Mutational analysis of a nanobody against a Mitsuokella helix-turn-helix protein

The surface covered by the binder is mostly helical and lies largely in the N-terminal part of the target, a helix-turn-helix domain-containing protein from Mitsuokella. It presents a mixture of aliphatic, polar and charged side chains.

The target sequence, possibly one domain of a larger protein, is: MEINVVAVRLAMANKGMTLTQLAKKAHISQQTACRYVTHGGNGSAPTFYKIGKALGVEPSSLVLVRQ

The starting binder, a 126-residue nanobody, is: QVQLQESGGGLVMTGGSLRLSCAVSGRTDSLDLFAWFRQAPGKEREFVSGMLINGEGVYSADSVKDRFTISRDKTKNTVYLQMNSLKPEDTAVYYCAALGDETDDDGDFLFDELYWGQGTQVTVSS

Structure prediction before any mutation:
Amino acid sequence: MEINVVAVRLAMANKGMTLTQLAKKAHISQQTACRYVTHGGNGSAPTFYKIGKALGVEPSSLVLVRQ
Amino acid sequence: QVQLQESGGGLVMTGGSLRLSCAVSGRTDSLDLFAWFRQAPGKEREFVSGMLINGEGVYSADSVKDRFTISRDKTKNTVYLQMNSLKPEDTAVYYCAALGDETDDDGDFLFDELYWGQGTQVTVSS
């Protein structure tokens, strides 16, 4: 599953949430949060679930389909 | 201040195409990304497609990945959504969005300068 960085960033903006606050609320490392927010790449189902719960969005909405 | 104005919506037959435009004006030097969202009646606004301004690629929802293409003309400060092979389920108000990139006093990313256009209606009939 690939990370949709645009979707993650927009969900954070909607909640007024910083990278550090996301890491704390989702119970993930800052390094993991940074990957989902800035770098992208492959993500894991458990991490998508944690981030989706923290941001109040469906985890699937954070998954990228590349063109 | 950033202002976004969508255009290009309308009525189109199933299988048809439309090209949406989003004119971007104001203080654009701090923007980080552009995106298109859509909202069908009675549903929540959903992500369609987006792009990072630094050119690292295009991000699309699975339902549109092979049919819709986001692009940008830097010289016109305009963002586009090319929509092909349209289906009735694509009927919605389409919104252009832009996000600024800010940091707080500690240098942490603060994503709270989200700008929206007023929307353009796209209706796909059978």

All structures and changes in binding described here come from a computational model of the interface, and none is measured. Numbering is sequential along each chain and follows no antibody scheme. Every mutation is in the binder, and each candidate is built on and compared with the baseline, the best design so far. The first baseline is the starting nanobody, which the model cannot place on the target with confidence.

Scoring Asp108His, in CDR3, suggests poorer binding to the target. A small carboxylate gives way to a larger, mostly neutral ring, but neither version has a reliable pose, so no contact can account for the difference.

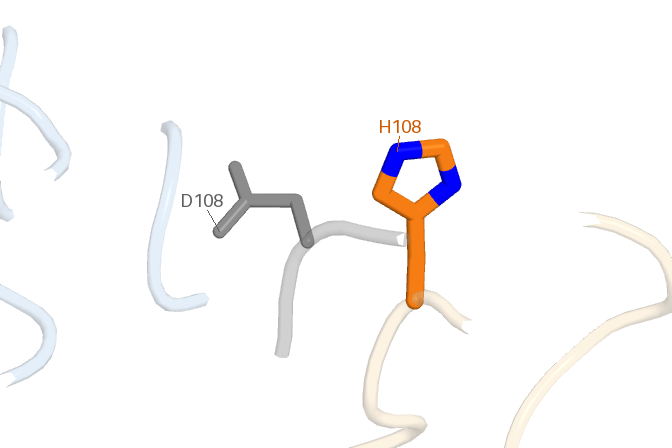
Asp108His, with the old binder laid onto the new pose and no target residue close enough to draw; close-ups show the old side chain in gray, the new in orange and target residues in blue. Only one of the repeated predictions is pictured each time, with dashes for its possible hydrogen bonds; only those that persist from model to model count as bonds in the text.

Leu33Ile, in CDR1, is expected to lower affinity for the target. The side chain stays hydrophobic while its branch moves closer to the backbone. The placement remains uncertain, leaving the result unexplained.

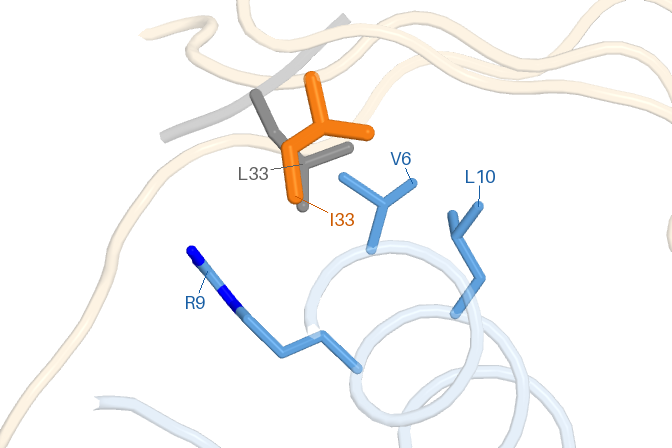
Leu33Ile with target Val6, Arg9 and Leu10.

For Thr103Arg, in CDR3, computed binding is about the same. The added length and positive charge do not settle the binder on the target, and the starting design remains the baseline.

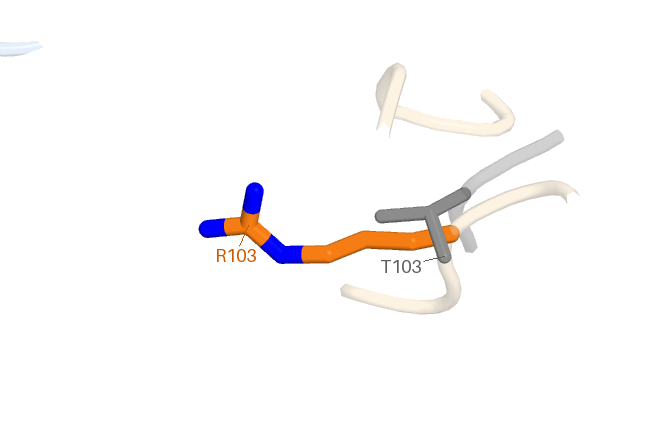
Thr103Arg, with no target residue near enough to be drawn.

The predicted effect of Phe109Leu, also in CDR3, is favorable. A defined pose appears, in which the backbone of Leu109 hydrogen bonds to the backbone of target Leu19. Because that bond involves no side-chain atoms, the benefit is probably indirect: the smaller leucine may let the loop approach more closely than the aromatic ring does. This candidate becomes the baseline.

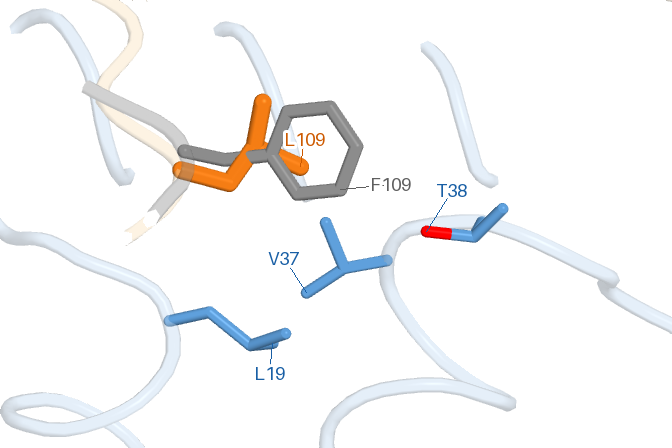
Phe109Leu with target Leu19, Val37 and Thr38.

Scoring Asp108Ser points to weaker binding. In the baseline, Asp108 packs against target Thr18 and Thr20, hydrogen bonds to both, and also bonds to the Thr20 backbone. Serine keeps the bonds to Thr20 and the packing on Thr18, but loses the Thr18 bond and the Thr20 packing. A branched carboxylate seems better able to span the two threonines than a single short hydroxyl, and Asp108 stays.

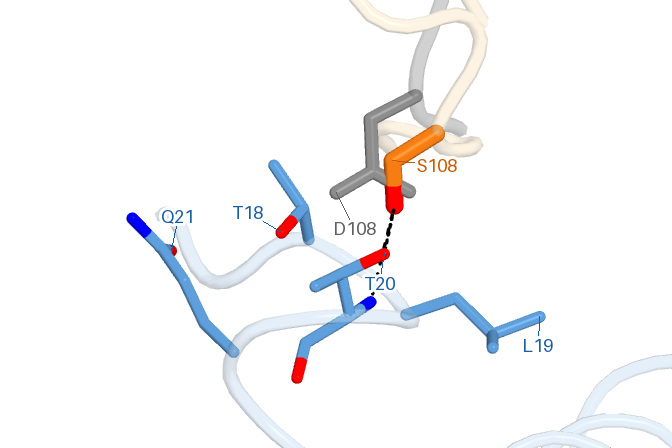
Asp108Ser with target Thr18, Leu19, Thr20 and Gln21.

Leu33Ile, now on the Leu109 background, is expected to reduce affinity. Leucine packs against target Val6, Arg9 and Leu10, whereas isoleucine reaches only the first two. In this pose, giving up hydrophobic contact with Leu10 and gaining nothing in return is the likely cost.

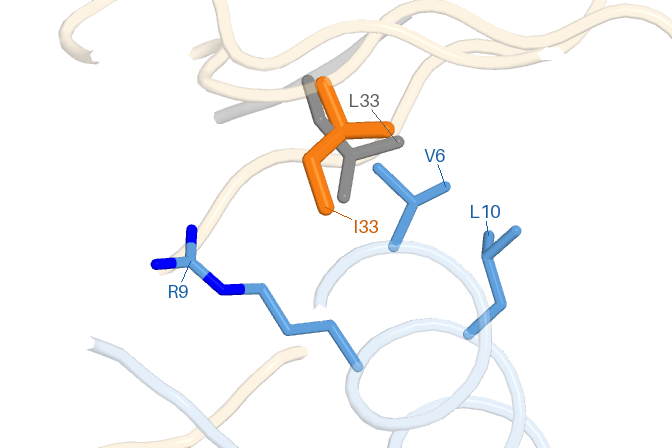
Leu33Ile on the Leu109 background, with target Val6, Arg9 and Leu10.

Computed binding for Gly57Ser/Val58Thr/Glu113Phe is much weaker. None of the original residues, two in CDR2 and one in CDR3, makes a steady target contact, yet the candidate no longer has a dependable pose. Altered loop conformations could be responsible, but the contacts offer no explanation and no single mutation can be blamed.

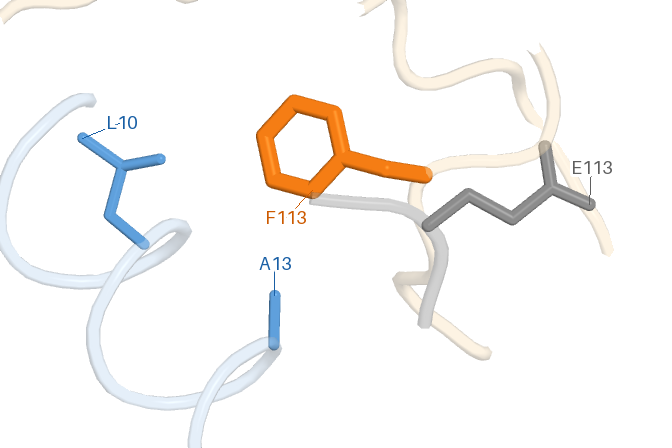
Glu113Phe with target Leu10 and Ala13.

The prediction for Gly55Thr/Leu110Ile/Glu113Phe is strongly unfavorable. Of the replaced residues, only Leu110 in CDR3 has a steady contact, against target Thr18, and the model can no longer position the mutant reliably. Threonine at 55 may restrict a CDR2 turn that relies on glycine, although the three effects cannot be separated. The baseline still carries Phe109Leu alone.

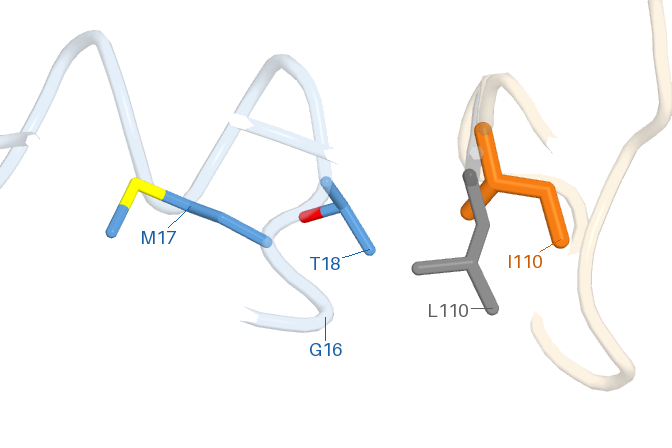
Leu110Ile with target Gly16, Met17 and Thr18.

Scoring Gly50Ala/Glu102Leu/Glu113Phe suggests far better binding. In CDR2, Gly50 only grazes target Val6, whereas Ala50 packs on target Leu10. Phe113 also packs on Leu10, where the glutamate had no steady contact, and position 102 in CDR3 has none before or after. The pose shifts as well. Binder Val58 gains a backbone hydrogen bond to target Asn4, and binder Tyr59 gains packing on target Ala7 and Leu10. Three contacts are lost, those of binder Leu33, Phe37 and Phe47 with target Arg9, Leu10 and Val6, respectively.

Enclosing Leu10 in nonpolar side chains plausibly contributes, as may the removal of two acidic groups. The credit belongs to the combination, especially since Glu113Phe also appears in two candidates that fare badly. All three mutations enter the baseline.

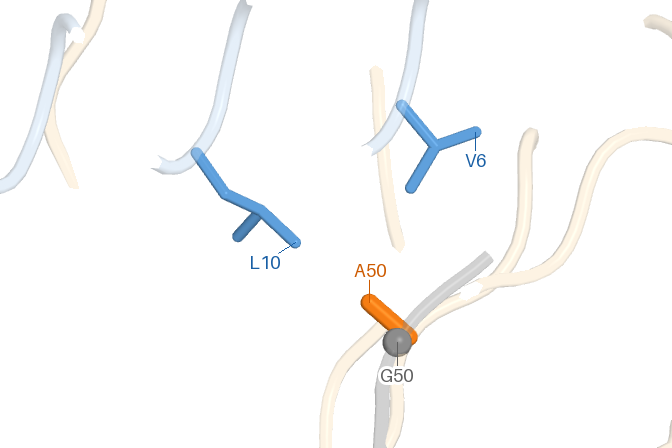
Gly50Ala with target Val6 and Leu10, the old binder laid onto the new pose.

Asp101Arg, in CDR3, is expected to raise affinity. The aspartate has no steady target contact, and the arginine lies close to target Arg9, a like-charge pairing that would ordinarily repel. The contacts therefore do not explain the gain, which might instead reflect a change within this acidic loop. Arg101 is carried forward.

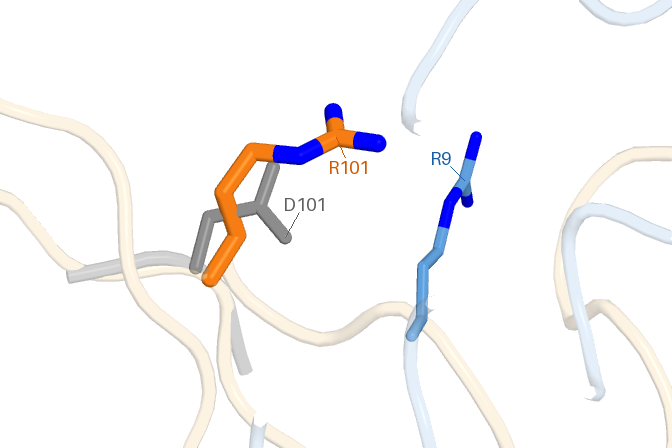
Asp101Arg with target Arg9.

Computed binding for Leu110Ile alone is weaker. Both side chains pack on target Thr18, so no contact is lost. Branching next to the backbone may fit less well there, or may disturb the neighboring hydrogen bonds of binder residues 108 and 109. Leucine is retained.

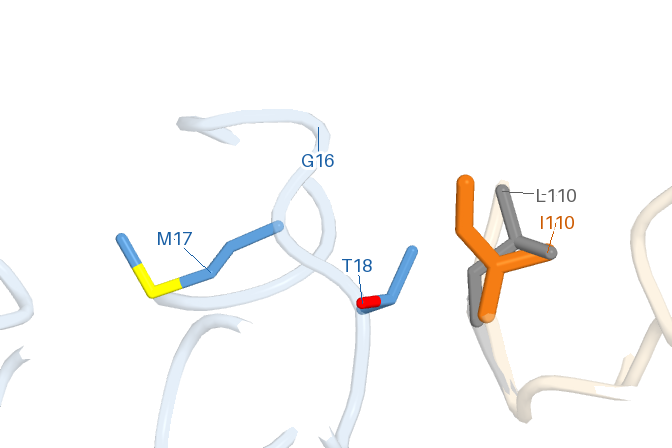
Leu110Ile with target Gly16, Met17 and Thr18.

The model judges Val58Leu/Leu99Asp/Arg101Glu strongly unfavorable for binding. In the baseline, Val58 makes the backbone bond to target Asn4, Leu99 in CDR3 lightly brushes target Arg9 and Ala13, and Arg101 sits near Arg9. Two new carboxylates might seem to complement that arginine, but the candidate has no trustworthy pose. Burying charge at position 99 is one possible cause, though it is not tested separately.

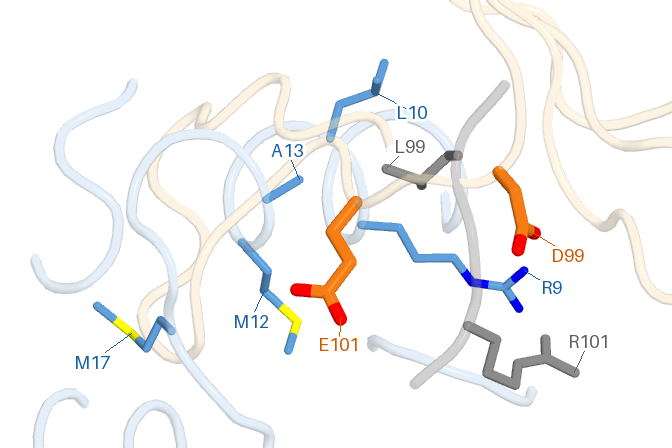
Arg101Glu and Leu99Asp with target Arg9, Leu10, Met12, Ala13 and Met17, the variant laid onto the baseline pose.

Scoring Gly57Ser alone suggests essentially unchanged binding. Glycine just reaches target Val6, and serine makes similarly faint contact with Asn4, Val6 and Leu64. This position at the rim appears to tolerate a small side chain without profiting from it, and the baseline keeps glycine.

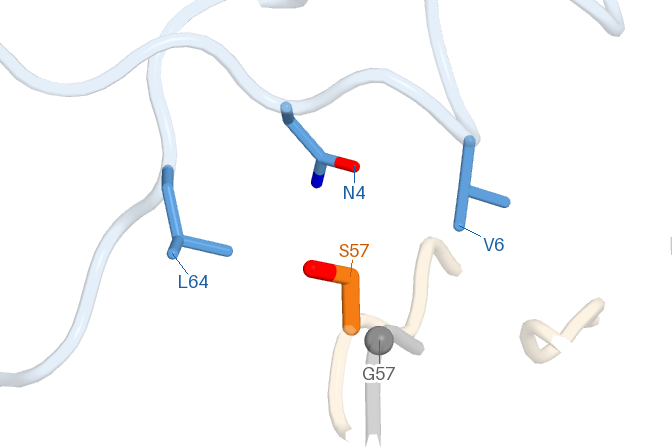
Gly57Ser with target Asn4, Val6 and Leu64.

Leu33Phe/Gly57Pro/Tyr59Leu is expected to lower affinity sharply. Phe33 packs on target Val6 and Leu10 as leucine does, and Pro57 turns a faint touch into packing on target Val5, Val6 and Leu64. Leu59 keeps the tyrosine's contacts with target Val6 and Ala7 but misses Leu10, and binder Ala50 loses Leu10 too. The shorter reach at 59 or strain from proline may outweigh the added packing, but neither is isolated. The candidate is set aside.

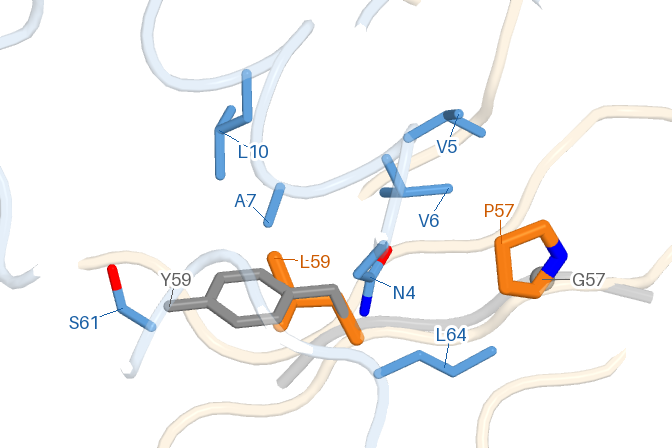
Tyr59Leu and Gly57Pro with target residues including Val5, Val6, Ala7, Leu10 and Leu64.

For Leu33Ile on the current baseline, computed binding is tighter. In the shifted pose, leucine packs on target Val6 and Leu10, while isoleucine packs on Val6 and Arg9. Binder Ala50 also loses its Leu10 contact. The reversal from the earlier Leu33Ile results probably reflects context: isoleucine now restores a contact with Arg9, and binder Tyr59 and Phe113 cover Leu10. Ile33 joins the baseline.

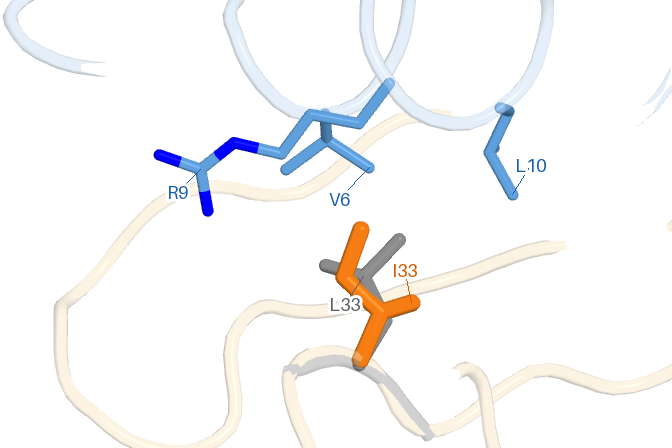
Leu33Ile on the Arg101 background, with target Val6, Arg9 and Leu10.

The predicted effect of Tyr59Ile/Asp108Pro/Leu109Gly is strongly unfavorable. It replaces the ring that lies across target Val6, Ala7 and Leu10, the carboxylate that bonds to Thr18 and Thr20, and the residue whose backbone pairs with Leu19. No credible pose remains. Proline cannot reproduce the aspartate's side-chain bonds and glycine may loosen the loop, but with two parts of the interface altered at once, the individual costs are unknown.

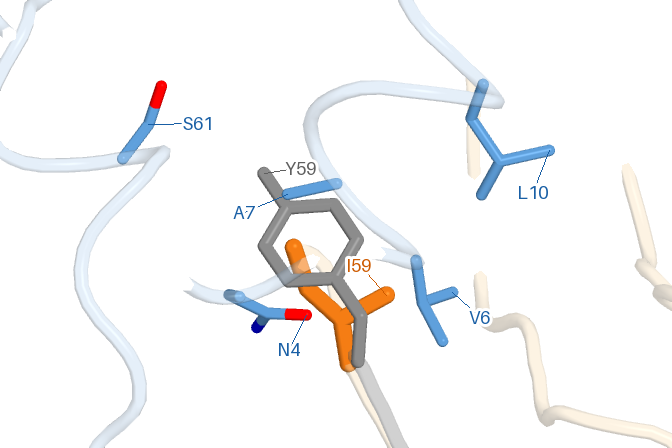
Tyr59Ile with target Asn4, Val6, Ala7, Leu10 and Ser61.

The best design overall carries Leu33Ile/Gly50Ala/Asp101Arg/Glu102Leu/Phe109Leu/Glu113Phe. It is predicted to bind far better than the starting nanobody, and its interface is modelled with confidence.

Its sequence is: QVQLQESGGGLVMTGGSLRLSCAVSGRTDSLDIFAWFRQAPGKEREFVSAMLINGEGVYSADSVKDRFTISRDKTKNTVYLQMNSLKPEDTAVYYCAALGRLTDDDGDLLFDFLYWGQGTQVTVSS

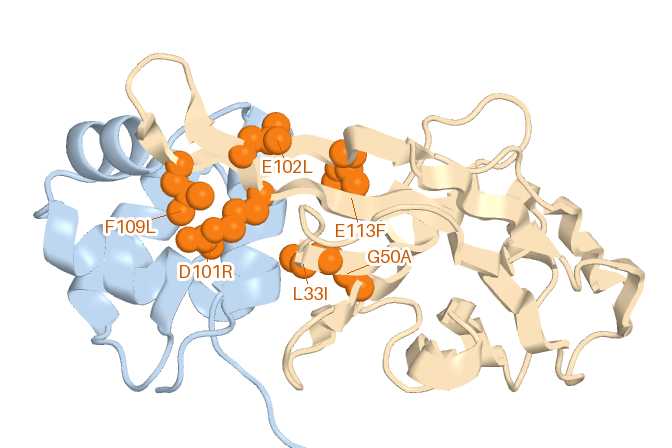
The final complex, with the target in pale blue, the binder in pale orange and side chains that differ from the start as orange spheres.

The predictions favor a binder that covers the target's first helix with hydrophobic side chains. Binder Ile33, Leu52 and Tyr59 pack on Val6, while the aromatic Tyr59, Phe113 and framework Phe47 gather on Leu10, with Phe113 extending to Ala13. Target Arg9 takes both a salt bridge from binder Asp32 and packing from Ile33 and Phe111, the latter also reaching target Met12 and Val37. Polar contacts flank this patch. On one side, the backbone bond of binder Val58 holds target Asn4. On the other, the model prefers aspartate at 108 for target Thr18 and Thr20, leucine at 109 with its backbone bonded to target Leu19, and leucine at 110 against Thr18.

The same predictions argue against serine or histidine at 108, isoleucine at 110, and combinations that remove the Tyr59 ring or add acids at 99 and 101. They favor arginine over aspartate at 101 despite the nearby target Arg9, so charge pairing alone is a poor guide there. Isoleucine at 33 is favored only in the later background, which makes a rejected mutation worth retesting once the pose has changed.